# A nanobody against a mannose-type IIA component

The starting design is a nanobody that lies against a mostly helical face of its target, a phosphotransferase system mannose-type IIA component from Negativicutes. All structures and outcomes here come from a prediction model, and real binding may differ.

Target: MIGIVITGHGQFATGLSSAVEMIAGKSINVAAVDFGLECSTDELSRQLKQAVNSFENCDKVLFLTDLLGGSPFRCSVLAGSEIAESKVIAGTNLAMALEVVLSRECDNLEQLMEMAITAGKNGVQSYAYVGKCKKHTSTGI

Starting design: QVQLVESGGGLVQVGGSLRLSCVVSGSISDLYVQGWYRQAPGKRREMVADILIAGHLFYAGSVKGRFTISRDNAKKTSYLQMNNVKPEDTGVYYCRLRSKGSYWGQGTQVTVSS

Predicted complex (target, then binder):
Amino acid sequence: MIGIVITGHGQFATGLSSAVEMIAGKSINVAAVDFGLECSTDELSRQLKQAVNSFENCDKVLFLTDLLGGSPFRCSVLAGSEIAESKVIAGTNLAMALEVVLSRECDNLEQLMEMAITAGKNGVQSYAYVGKCKKHTSTGI
Amino acid sequence: QVQLVESGGGLVQVGGSLRLSCVVSGSISDLYVQGWYRQAPGKRREMVADILIAGHLFYAGSVKGRFTISRDNAKKTSYLQMNNVKPEDTGVYYCRLRSKGSYWGQGTQVTVSS
């Protein structure tokens, strides 16, 4: 089974996990690890290892982190180096986290990572208003 | 209560086409993932195609370019269009819907004959 670790600055992880839980319900083998103001990188690393060790029947782990190159990202890479199969994603948003939790039964870590990145990128949109304004530039108005 | 019923399975010749349907009954939330899985004899169940929460489509590498997933929200029905089928596509095909609950259909048999 694929375990999921969400980690980031402040309450990024618990905040995202609360939204995921509201929409997708509670799930086993999903952990949220905050990098709070009073948390050292050593303590963060310890908590990430504890989260992974708490997973039941998981031989694969996907880490969802906030900023590329930040402490949650770096500590996740280090924690993942001790796992036979692990991946780390930065730039996590709610669409990515939801897709991961709902789709991890595919039991293919590379595929799940591709689905996660796709969902995250496509979840970032702005409203695009497409009117018929180009007809008005033609002369009739 | 959500229920899923597959139909459209059967015998199809190599290189042929088949269209599977999955009718959803009951109340569906606005936010869900919906897809198709298959199980070949002696193998584990695998994902074939998925409609992600935002409506984007995702396909297993083995079927990309040959299969198309779609849905008709008015009819509460999803479809798997299977084109250019191969012997390895033989198996039981299950539709799935996930939100707070995880729901499966009964499965429909697809057999690709040479």

Residues are numbered sequentially along each chain, not by an antibody scheme.

In CDR1, binder Leu31 touches target Ile23 and binder Val33 touches target Leu102. In CDR2, Asp50 and Leu52 sit by target Glu99, His56 hydrogen-bonds to target Asn122, and Phe58 rests on target Glu114 and Met115. In CDR3, Arg96 forms a salt bridge with target Glu105, Arg98 hydrogen-bonds to the backbone of target Leu102, and Lys100 meets target Ala24. Framework Met47 lies against target Gln111.

Each step swaps binder residues in the template, the best design so far, and is compared with it.

## Contacts across the three loops

Q: What does F58Y do in CDR2?

A: It gives a poorer predicted binder. Phe58 lies on target Glu114 and Met115, and tyrosine adds only a hydroxyl, yet the model can no longer place the nanobody reliably. No contacts are available to explain why.

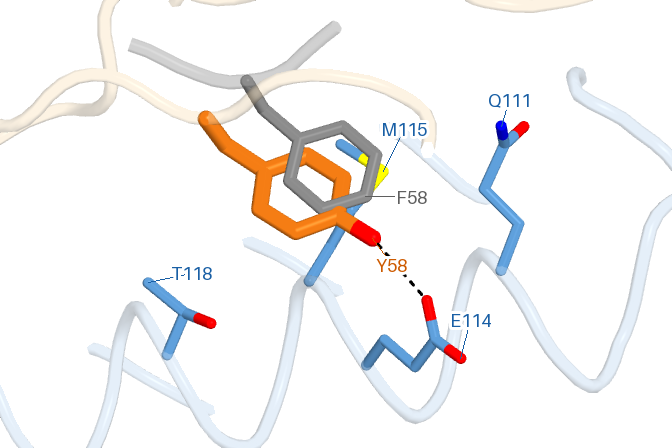
F58Y near target Gln111, Glu114, Met115 and Thr118, with the old side chain gray, the new one orange and target residues blue. Here and below, any dashes link polar atoms that lie close in one sampled model; the text counts only contacts that most of the models share.

Q: How does V33I/K100R fare?

A: The pair is inferior by the score. Val33 touches target Leu102 and Lys100 touches target Ala24. Both swaps keep the chemistry while adding bulk, but the pose becomes uncertain and neither can be singled out.

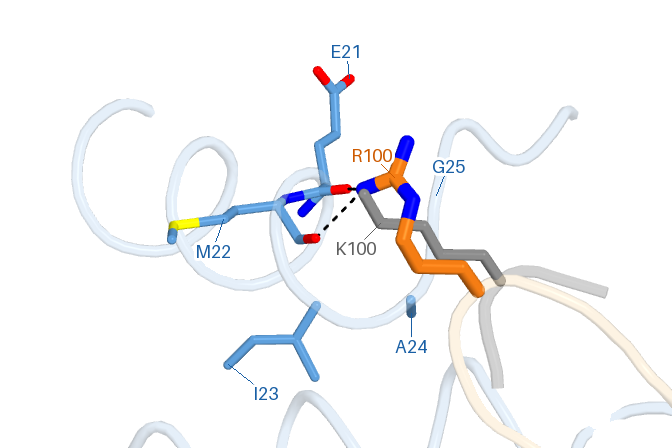
K100R beside the target stretch from Glu21 to Gly25.

Q: And V33I by itself?

A: This is also a poorer predicted binder, with no dependable pose. One extra carbon is enough, which suggests that room against target Leu102 is limited.

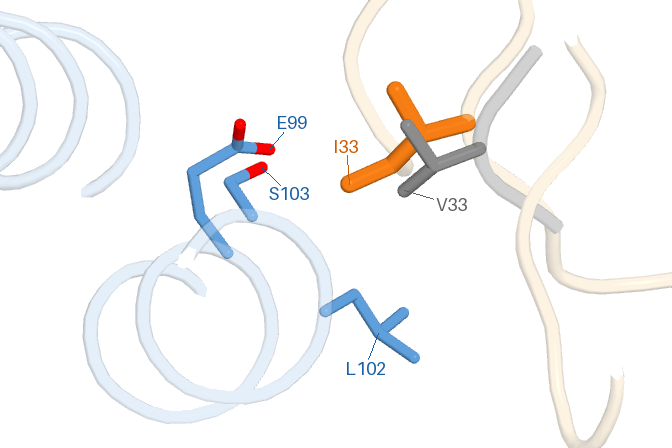
V33I with target Glu99, Leu102 and Ser103.

Q: What follows from R96L in CDR3?

A: The score is about level, and the starting design remains the template. Leucine gives up the salt bridge to target Glu105 but still touches that residue. Binder Tyr37 and Trp104 now meet it too, and Tyr37 hydrogen-bonds to the backbone of target Cys106, perhaps offsetting the loss.

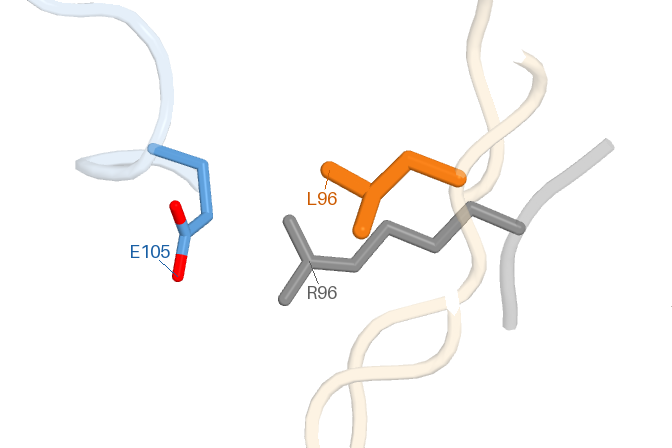
R96L next to target Glu105.

Q: How does L52I/S99F compare?

A: Predicted binding is poorer. Leu52 rests on target Glu99, while Ser99 only grazes target Ala24 and Leu102. Either the shifted branch of isoleucine or the large new ring might fit badly, but the pose is too uncertain to tell.

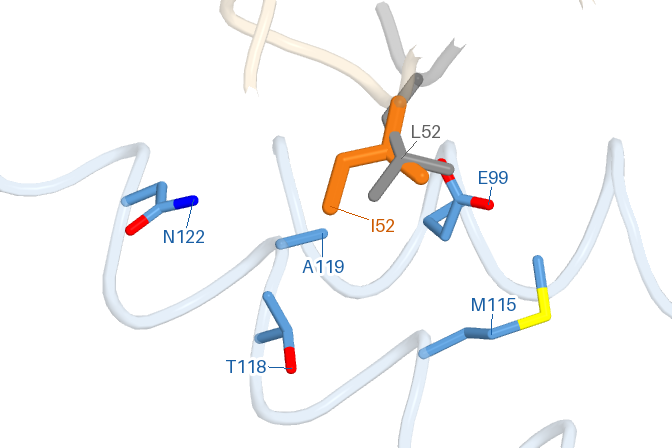
L52I among target Glu99, Met115, Thr118 and Asn122.

Q: What happens with F58Y/R98N?

A: This is a better predicted binder and becomes the template. Tyr58 keeps the ring contacts with target Glu114 and Met115 and adds a hydrogen bond to Glu114. Asn98 packs less than arginine but preserves the bond to the target Leu102 backbone, and binder Ser102 gains one to target Glu105. F58Y alone was unfavorable and R98N is untested alone, so the credit goes to the pair.

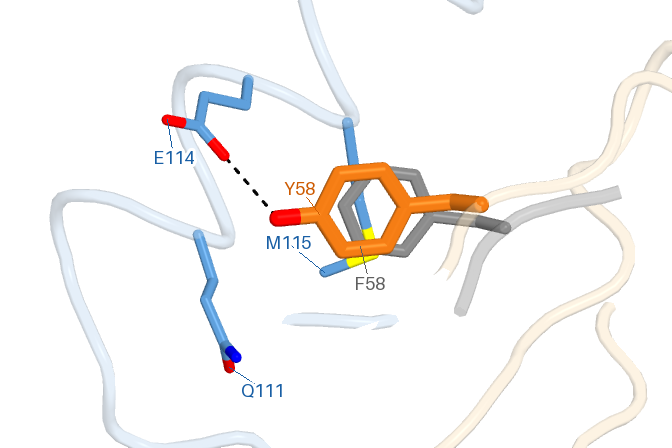
F58Y with target Gln111, Glu114 and Met115.

## CDR2 and its neighbors

Q: What is the effect of H56D?

A: The design is far superior by the score, and the swap is carried forward. Like histidine, Asp56 touches target Thr118 and hydrogen-bonds to target Asn122, though it packs less on the latter. Binder Met47 gains contact with target Cys106 and Gln111, and binder Tyr58 also reaches Gln111. The smaller side chain may let this side of the nanobody settle closer.

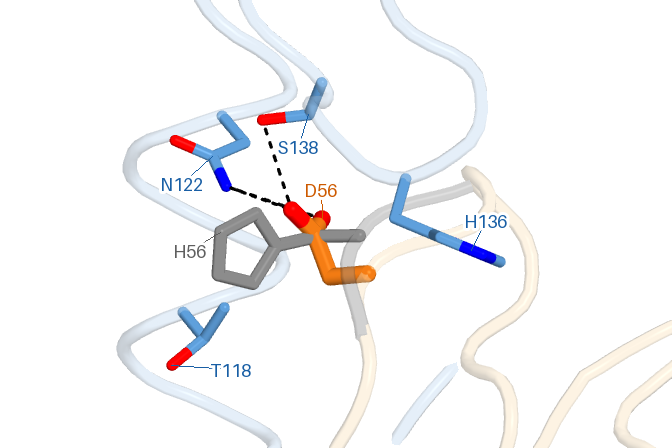
H56D near target Thr118, Asn122, His136 and Ser138.

Q: Where does L52D/N98W rank?

A: It is a far poorer predicted binder, and no reliable pose emerges. Leu52 lies across target Glu99, Met115 and Thr118, so aspartate would put a negative charge beside another. Tryptophan is much bulkier than the asparagine that bonds to the target Leu102 backbone. Either could be responsible.

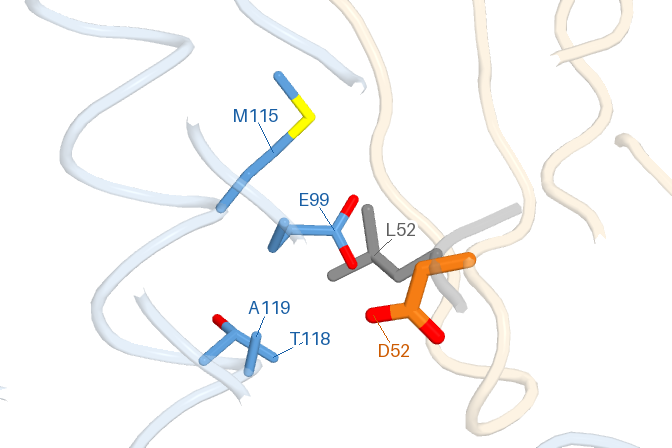
L52D overlaid on the template's pose, with target Glu99, Met115, Thr118 and Ala119.

Q: What about D56Q/Y58L?

A: By the score, it is far inferior. Gln56 still touches target Thr118 and bonds to target Asn122. Leu58 stays on target Glu114 and Met115 but loses the hydrogen bond and the reach to Gln111, and binder Met47 leaves target Cys106. The visible losses lie mainly around position 58, though the longer glutamine may contribute.

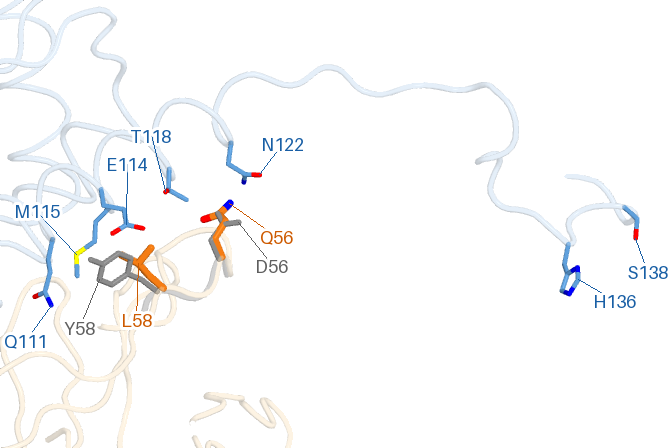
D56Q/Y58L with target Gln111, Glu114, Met115, Thr118 and Asn122.

Q: How does V33H/S102R, spanning CDR1 and CDR3, turn out?

A: The result is a much poorer predicted binder. His33 adds a hydrogen bond to the target Leu102 backbone and a contact with target Ser103. Binder Arg102 turns serine's hydrogen bond with target Glu105 into a salt bridge and bonds to the target Val101 backbone. However, binder Met47, Ile53 and Asp56 lose their contacts with target Gln111, Glu99 and Thr118, respectively. The larger residues may win local bonds by shifting the rest of the interface.

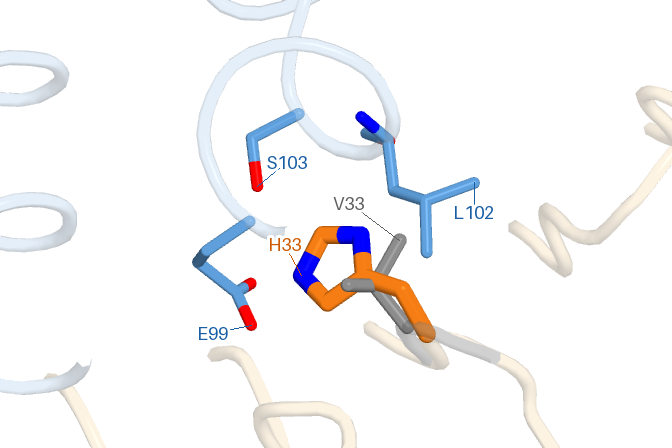
V33H beside target Glu99, Leu102 and Ser103.

Q: What does L52G change?

A: The design is inferior by the score. Leucine covers target Glu99, Met115 and Thr118, whereas glycine merely brushes Glu99. Binder Tyr58 moves onto Thr118 and loses target Gln111 and Glu114, hydrogen bond included. Leu52 therefore seems both to fill space and to keep its neighbor positioned.

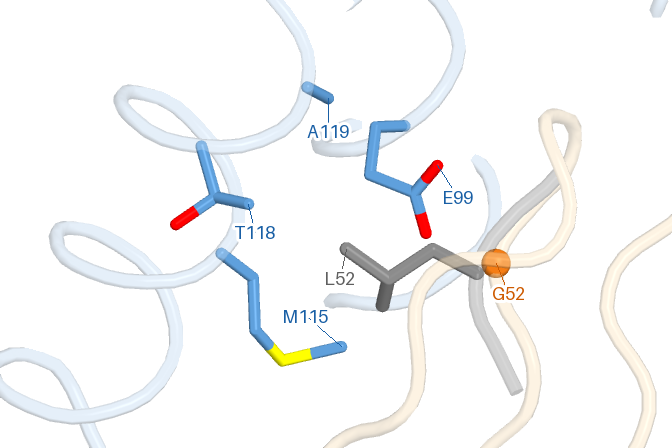
L52G with target Glu99, Met115, Thr118 and Ala119.

Q: What comes of Y58A?

A: It makes a poorer predicted binder. Alanine keeps only the contact with target Met115, giving up target Gln111 and Glu114 along with the hydrogen bond. A methyl group appears too small to span this surface.

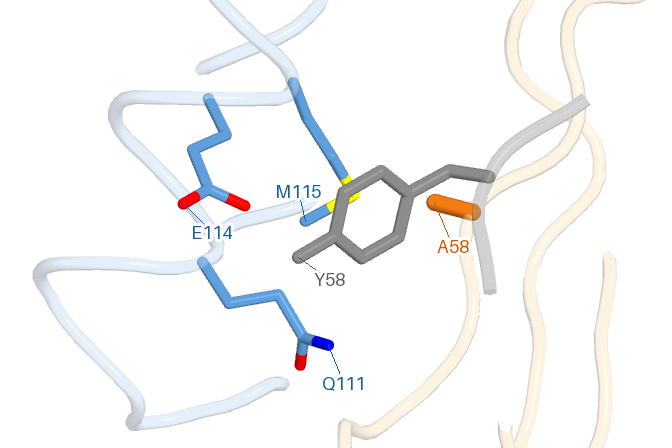
Y58A facing target Gln111, Glu114 and Met115.

Q: And Y58K at the same position?

A: This variant is far inferior by the score. Lysine forms a salt bridge with target Glu114 and touches target Met115, but it misses target Gln111, and binder Met47 loses Met115. A complementary charge apparently cannot replace the broad surface of the ring.

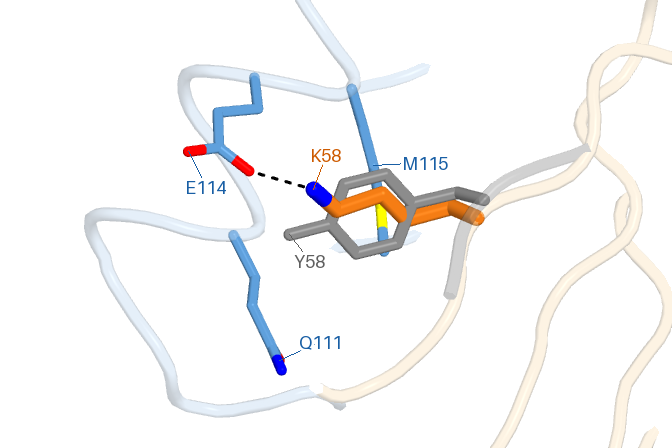
Y58K facing target Gln111, Glu114 and Met115.

## Around target Glu99, Leu102 and Glu105

Q: How does N98T compare in CDR3?

A: Predicted binding is essentially unchanged, so the template keeps asparagine. Threonine trades the backbone hydrogen bond for packing against target Leu102, and binder Lys100 loses target Ile23. That hydrogen bond seems replaceable.

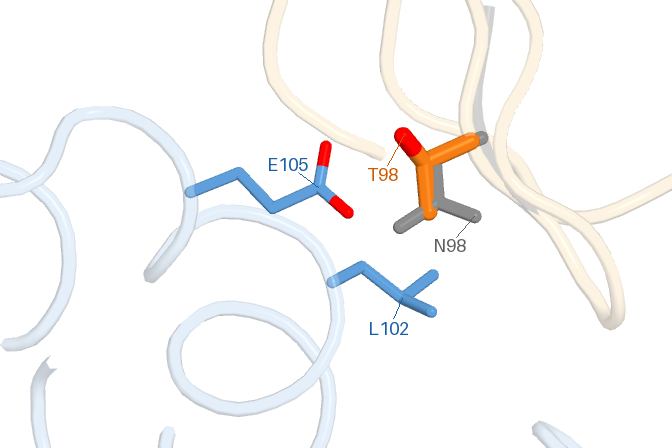
N98T with target Leu102 and Glu105.

Q: What does L57I/N98V do?

A: It yields a far poorer predicted binder with an uncertain pose. Leu57 has no consistent contact with the target, and valine cannot make the side-chain hydrogen bond of Asn98. Threonine is similar in shape and does without that bond, so its loss is an incomplete explanation. Polarity at 98 or the loop shape at 57 may matter.

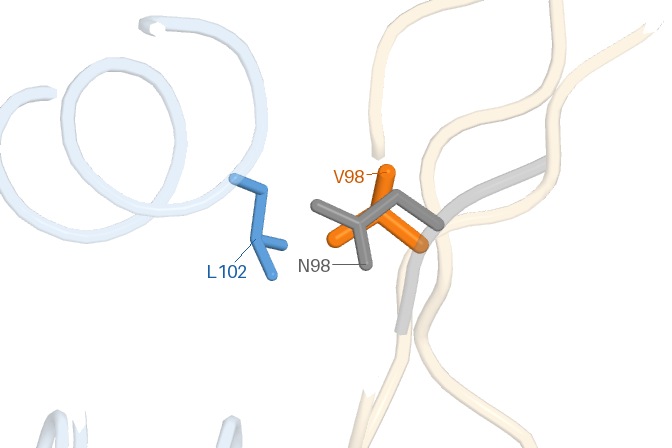
N98V next to target Leu102.

Q: How does D50E/I53V fare in CDR2?

A: The pair is superior by the score and becomes the template. Glu50 remains near the like charge of target Glu99, but leaves target Met115 and hydrogen-bonds to target Ser103, plausibly through its extra length. Val53 keeps the contact with target Leu98 and its own backbone bond to Glu99, while shedding isoleucine's packing on target Glu99 and Leu102. Binder Arg45 takes over the salt bridge to target Glu105 from binder Arg96, and binder Met47 loses target Gln111. Neither swap is tested alone.

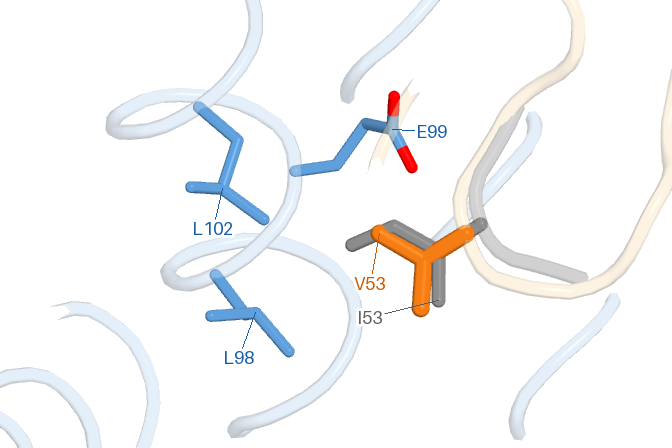
I53V with target Leu98, Glu99 and Leu102.

Q: What does V33I/K100R do on this template?

A: It is a poorer predicted binder. Ile33 touches target Leu102 just as valine does. Arg100 keeps target Ala24, loses Ile23 and bonds to the backbone of target Glu21 and Met22. Binder Arg96 reclaims the target Glu105 salt bridge from binder Arg45 but loses its bond to the target Leu102 backbone. V33I alone was unfavorable earlier, so it is a suspect, though not a proven cause here.

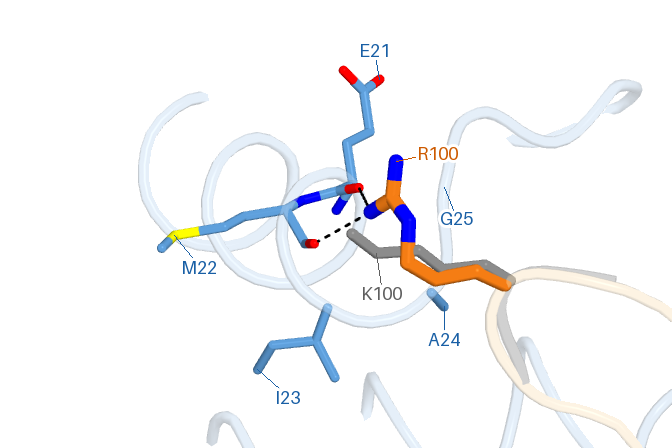
K100R beside the target stretch from Glu21 to Gly25.

Q: What results from R96K/S99T?

A: The score hardly moves, and the template stands. Lys96 exchanges arginine's bond to the target Leu102 backbone for a salt bridge with target Glu105. Binder Ser102 also bonds to Glu105, while binder Arg45 and Trp104 lose their contacts with it. Thr99, like serine, only skims target Ala24 and Leu102. The gains and losses seem to cancel.

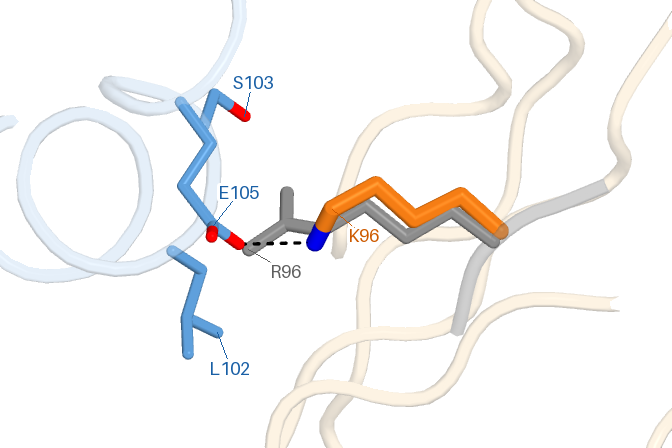
R96K with target Leu102, Ser103 and Glu105.

## The whole interface

The best design carries D50E/I53V/H56D/F58Y/R98N. It is a far better predicted binder than the start, and its interface is modelled with confidence.

Final design: QVQLVESGGGLVQVGGSLRLSCVVSGSISDLYVQGWYRQAPGKRREMVAEILVAGDLYYAGSVKGRFTISRDNAKKTSYLQMNNVKPEDTGVYYCRLNSKGSYWGQGTQVTVSS

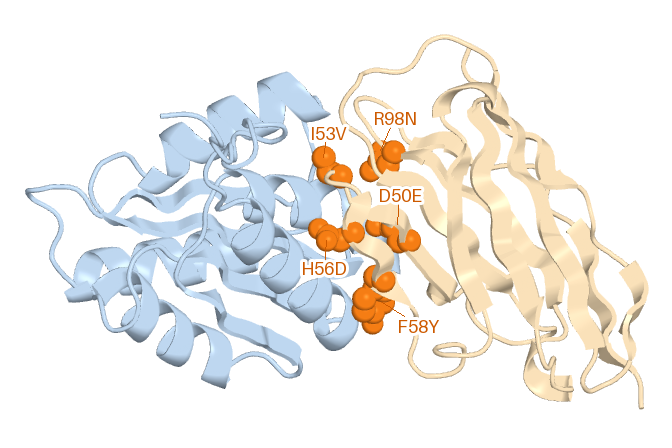
The final complex, with the target pale blue, the binder pale orange and the side chains that differ from the start as orange spheres.

The predictions favor a well-fitted CDR2 along the target helix bearing Gln111, Glu114, Met115 and Thr118. At binder position 52 they favor leucine to fill the space, and at 56 a short aspartate that bonds to target Asn122. At 58 they favor tyrosine, which supplies both a ring and a hydrogen bond, although its advantage appears only after position 98 changes. Glu50 and Val53 are favored as a pair.

Around target Leu102, the preference is for compact residues: valine at binder position 33 and a small polar side chain, asparagine or threonine, at 98. Position 96 is more tolerant, and the partners of target Glu105 can change with little effect. In the final model, framework Tyr37, Arg44, Arg45, Met47 and Trp104 extend the interface over target Glu105, Cys106 and Asp107.

The predictions argue against enlarging position 33, stripping the side chain from 52, or replacing the ring at 58. They also discourage adding salt bridges or hydrogen bonds at the expense of the surrounding packing.